# Designing an antibody Fv against a DUF4242 domain-containing protein from Desulfobulbaceae

Target: MAEEKIRFLPYEQAAELVAAIQEEEDIDNPDRHILTVYNHEDRAICWFDFDEVMHDAGITGMSEASRQTVTDYVLHRIPDWVQGK

Starting Fv: VH: QVQLQESGPGLVKPSETLSLTCTVSGYSISSGNSWGWIRQPPGKGLEWIGSISHSERTYYNPSLKTRVTISVDTSKNQFSLKLSSVTAADTAVYYCARLPRHADSPNGNPPRPRDIWGQGTMVTVSS VL: QSALTQPPSASGSPGQSVTISCTGTSSDIGGYNYVSWYQQHPGKAPKLMIYEVSNRPSGVPDRFSGSKSGNTASLTVSGLQAEDEADYYCSSLADGNIYVFGGGTKLTVL

All structures and effects on binding described here are computed predictions, not measurements.

## The CDR-H3 tip and its surroundings

We begin with H:P106F/L:Y34E. H: and L: mark the heavy and light chains, target residues carry no prefix, and numbering is sequential along each chain. H:P106 rests against F48 and P79, while L:Y34 only grazes R43 and K85. The design ranks worse. The phenylalanine reaches I6 and W81 but leaves F48, and the glutamate forms a salt bridge with R43. Meanwhile H:S53 and H:H54 stop packing on D42, which may outweigh the gains.

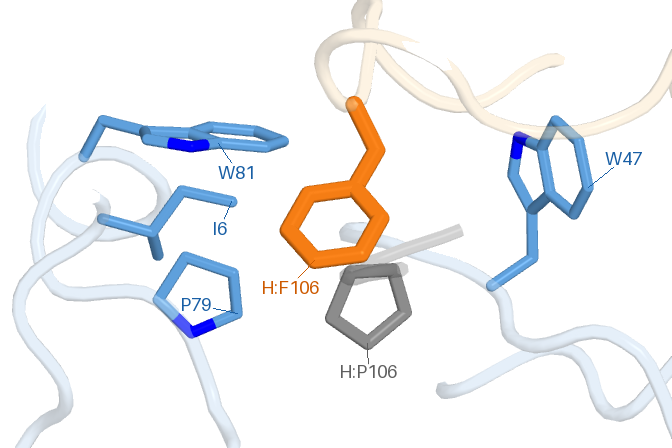
H:P106F near I6, W47, P79 and W81, with the old binder laid onto the new pose; close-ups show old side chains in gray, new ones in orange and target residues in blue. Here and below, any dashes link polar atoms that lie close in one sampled model; the discussion ignores those that don't recur across predictions.

Next comes H:S28T/H:Y59L. The serine's backbone hydrogen-bonds to E25, and the tyrosine both hydrogen-bonds to D42 and lies against it. This pair ranks far worse, with no reliable bound structure. Leucine has no hydroxyl to offer D42, a plausible cost, though we cannot separate the substitutions.

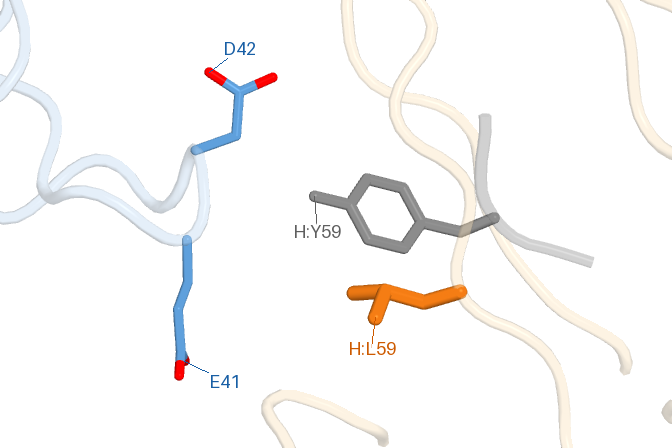
H:Y59L beside E41 and D42.

In H:S105W/H:P111L, we replace a serine that touches W47 and hydrogen-bonds to its backbone, and a proline that merely brushes it. The result ranks worse, again without a trustworthy pose. Tryptophan may be too bulky, or the loop may need the proline's rigidity.

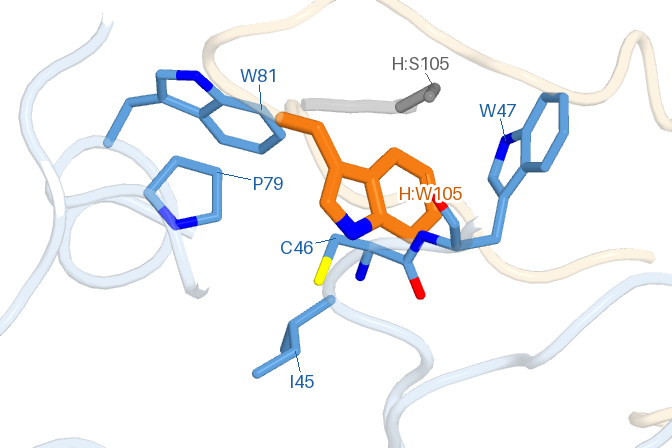
H:S105W laid onto the earlier pose, with I45, C46, W47, P79 and W81.

Now take H:R101N/H:D104M. The arginine has a salt bridge to E24 and a hydrogen bond to T36. The aspartate pairs backbone to backbone with W47, packs on W81 and forms a salt bridge with K85. The design ranks better and becomes our baseline, the best so far, on which we build. Both salt bridges disappear and the asparagine just skims A44, but methionine keeps the W47 and W81 contacts. A longer, uncharged side chain may suit the W81 ring better than a carboxylate does.

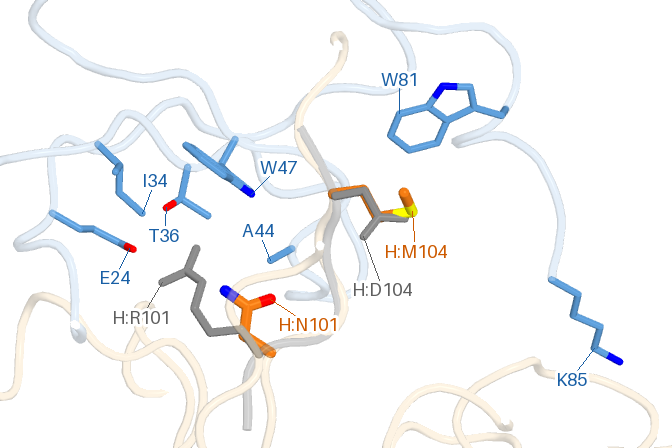
H:D104M/H:R101N with E24, I34, T36, A44, W47, W81 and K85.

H:S53Y/H:N101Y puts tyrosines in place of a serine hydrogen-bonded to D42 and the asparagine beside A44. It ranks far worse, and the complex cannot be modelled with confidence. Crowding by either ring is a reasonable guess.

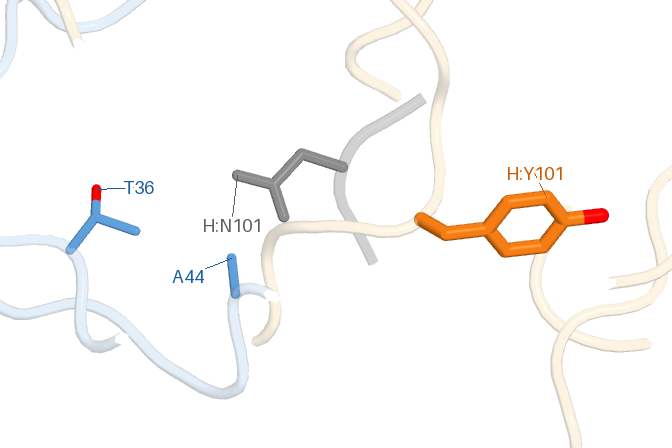
H:N101Y near T36 and A44.

With H:G32L/H:M104V, we change a glycine at the fringe of Y38 and the methionine against W47 and W81. This too ranks far worse and yields no dependable pose. The glycine site may lack room, or a short, branched valine may fit poorly against W81.

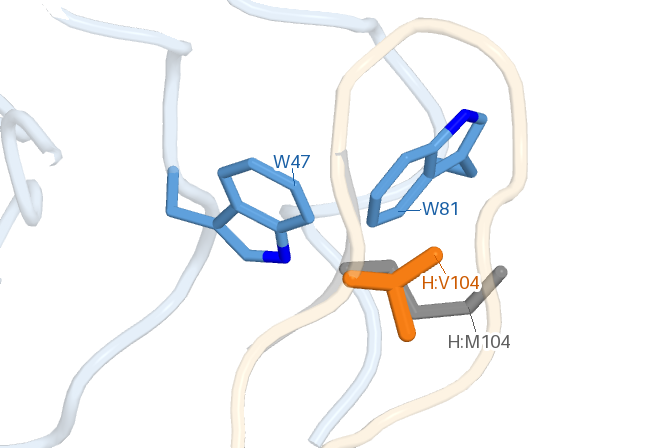
H:M104V with W47 and W81.

## CDR-H1 and the acidic stretch around E25

H:Y27L/H:S31D alters two residues that hydrogen-bond to the E25 backbone. The tyrosine also packs on E25 and I27, and the serine on E24 and E25. The design ranks worse. Both hydrogen bonds go, leucine retains only the E25 contact, and aspartate hardly reaches E23 and E24. Negative charge is probably unwelcome among these glutamates.

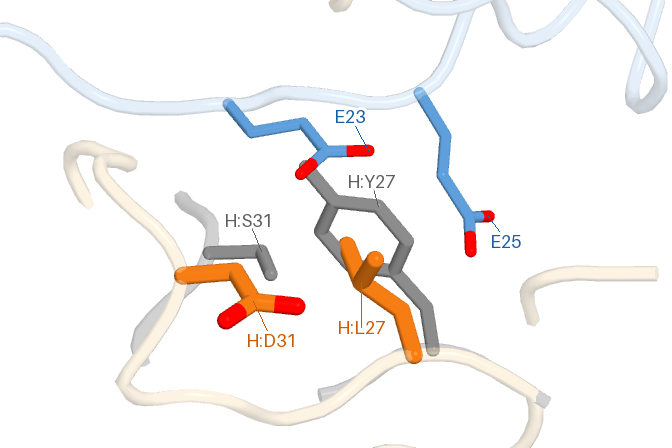
H:S31D/H:Y27L near E23 and E25, with the old binder laid onto the new pose.

H:S31H/L:D95S changes that same serine, along with an aspartate that has no persistent target contact. It ranks worse. Histidine preserves the backbone hydrogen bond but packs only on E24, and H:S28 loses its bond to E25. Since L:S95 stays clear of the target, a disturbed CDR-H1 is a plausible explanation.

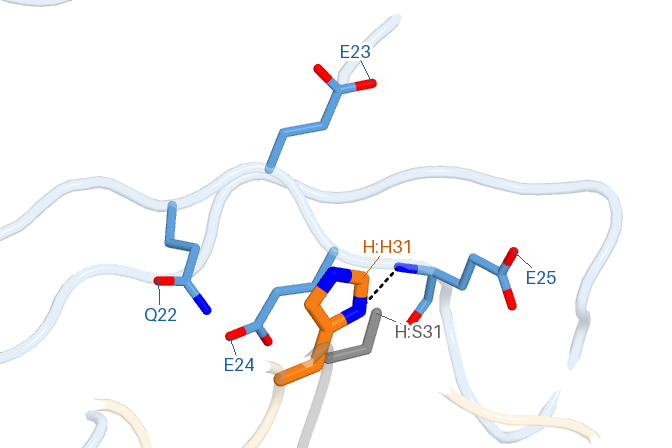
H:S31H with Q22, E23, E24 and E25.

## The strand from A44 to W47 and its flanks

In H:R57Y/H:A103G, the arginine starts with a salt bridge to D42, and the alanine sits against A44, I45 and C46. The baseline again ranks better than the variant. Tyrosine scarcely meets D42, and glycine gains a backbone hydrogen bond to W47 but gives up the packing. H:R114 also loses its salt bridge to D28. Any of these losses could contribute.

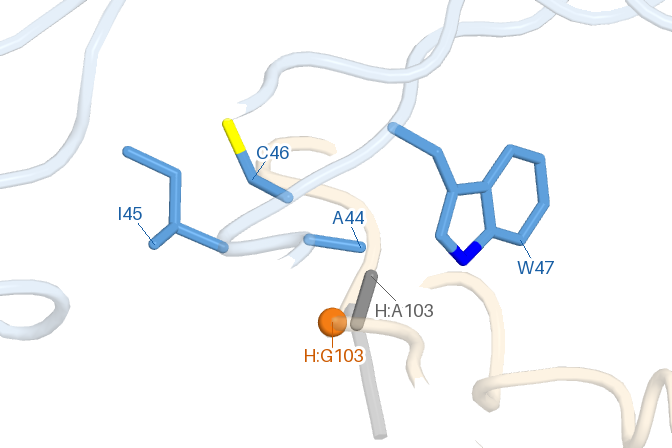
H:A103G along A44, I45, C46 and W47.

H:N101R/H:A103P restores the original arginine where asparagine skims A44, and replaces the same strand-packing alanine. This ranks worse. Proline keeps the packing and adds a backbone hydrogen bond to W47, while arginine fails to recover its E24 salt bridge. The contacts do not explain the drop.

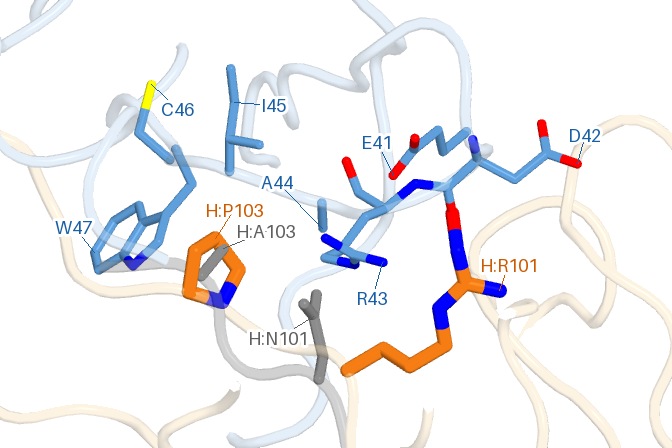
H:A103P/H:N101R with the target stretch from E41 to W47.

H:Y27H/H:N101I revisits the tyrosine on E25 and I27 and the asparagine near A44. The outcome is a worse rank. Histidine keeps the packing, and isoleucine finds R43. As with leucine, however, position H:27 no longer bonds to the E25 backbone, suggesting that the tyrosine's hydroxyl matters.

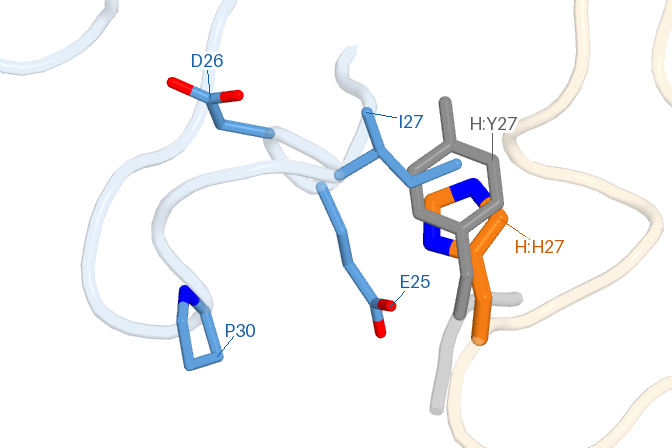
H:Y27H with E25, D26, I27 and P30.

## Around D42, W47 and R43

Consider H:S55D/H:N109A. The serine hydrogen-bonds to D42, and the asparagine lightly touches W47. The design ranks worse. Aspartate puts a negative charge next to D42, likely a repulsive one, and H:H54 stops packing there. The alanine has no lasting contact, and H:R112 slips off W47.

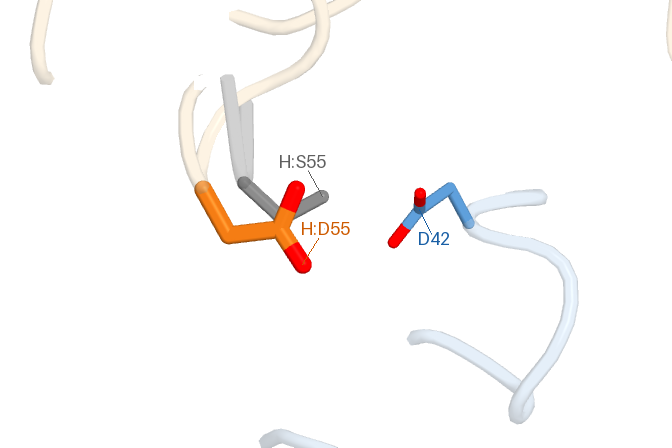
H:S55D beside D42.

H:M104R/H:S105H changes the methionine that pairs with the W47 backbone and packs on W81, plus the serine resting on W47. It ranks better, giving us a new baseline. Those contacts all survive, H:P106 gains a backbone hydrogen bond to W81, and L:N97 packs on R43. Arginine and histidine can both lie against aromatic rings, and positive charge may suit this acidic target, but neither substitution is tested alone.

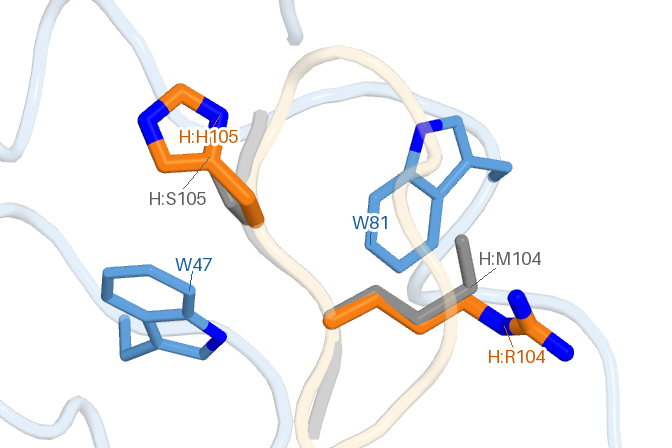
H:M104R/H:S105H with W47 and W81.

In H:S53T/H:R98E, the serine packs on and hydrogen-bonds to D42, and the arginine lies against I27. The pair ranks far worse. Threonine keeps the serine's contacts, but glutamate nearly loses I27, H:R114 leaves D28, and H:Y27 drops its bond to E25. This points toward the charge reversal, close to an acidic target loop, as the likelier cause.

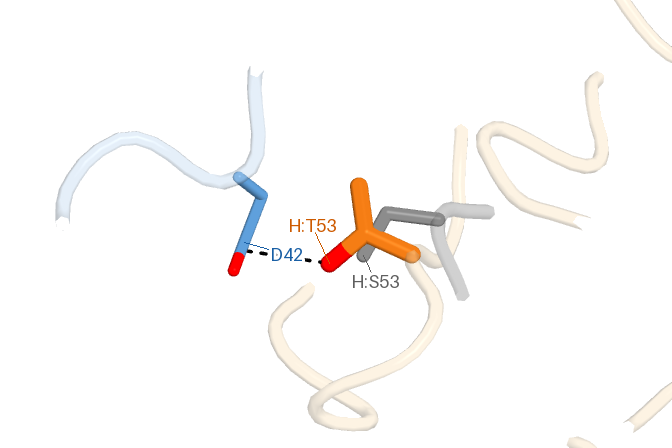
H:S53T beside D42.

H:Y27F/H:S55D removes the hydroxyls that bond to the E25 backbone and to D42. The design ranks far worse. Phenylalanine still packs on E25 and I27 but cannot make the hydrogen bond, and aspartate again sets like charges together. Both echo earlier losses, so both probably contribute.

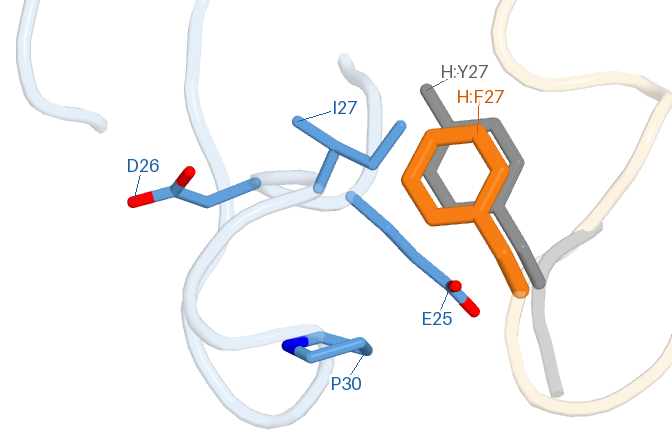
H:Y27F with E25, D26, I27 and P30.

L:Y34M/L:D95G replaces a tyrosine that grazes R43 and an aspartate with no stable contact. This design ranks better and is carried forward. Each new residue only brushes R43, and L:N97 stops packing there. The gains appear in the heavy chain: the H:G32 backbone bonds to Q22, H:R57 to the H40 backbone, and H:N101 to the D42 backbone. The benefit may be indirect, through a resettled Fv or one less negative charge.

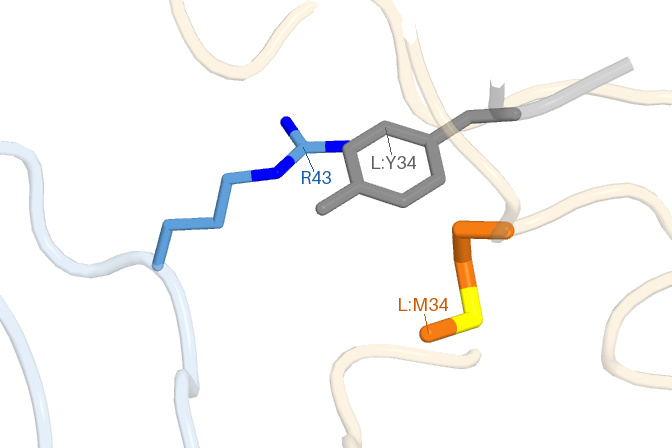
L:Y34M near R43.

## What the target asks of a binder

That last design is the best overall and ranks far better than the start. Its predicted interface is confident, and it carries H:R101N/H:D104R/H:S105H/L:Y34M/L:D95G.

Final Fv: VH: QVQLQESGPGLVKPSETLSLTCTVSGYSISSGNSWGWIRQPPGKGLEWIGSISHSERTYYNPSLKTRVTISVDTSKNQFSLKLSSVTAADTAVYYCARLPNHARHPNGNPPRPRDIWGQGTMVTVSS VL: QSALTQPPSASGSPGQSVTISCTGTSSDIGGYNMVSWYQQHPGKAPKLMIYEVSNRPSGVPDRFSGSKSGNTASLTVSGLQAEDEADYYCSSLAGGNIYVFGGGTKLTVL

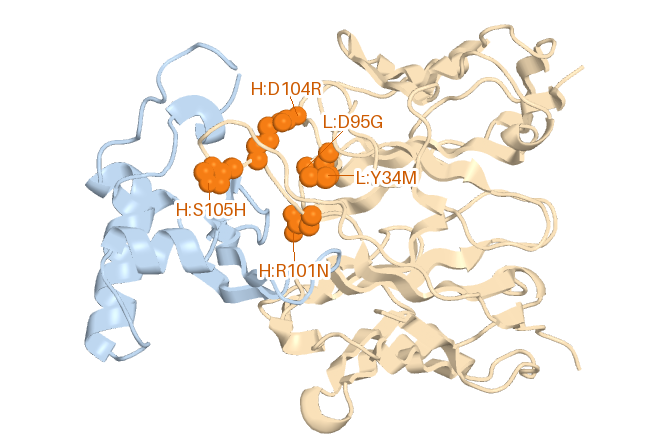
The final complex, with the target in pale blue, the binder in pale orange and side chains that differ from the start as orange spheres.

Because substitutions come in pairs, the lessons for single positions are inferences. The predictions favor surrounding D42 with hydrogen-bond donors and positive charge: small hydroxyl residues at H:53 and H:55, arginine at H:57 and tyrosine at H:59. Around E25 and I27, they favor tyrosine at H:27, serine at H:31 and arginine at H:98.

Along the strand ending at W47, the preferred CDR-H3 has asparagine at H:101 and alanine at H:103. A long side chain at H:104, methionine or arginine, covers W81 while its backbone pairs with W47. Histidine at H:105 rests on W47, and proline at H:106 on F48 and P79. The light chain mainly meets R43, where an added salt bridge does not ensure a better rank.

The predictions argue against new carboxylates near E23 to D28 or D42, against losing the H:Y27 hydroxyl and, more tentatively, against large side chains at H:32 and H:53.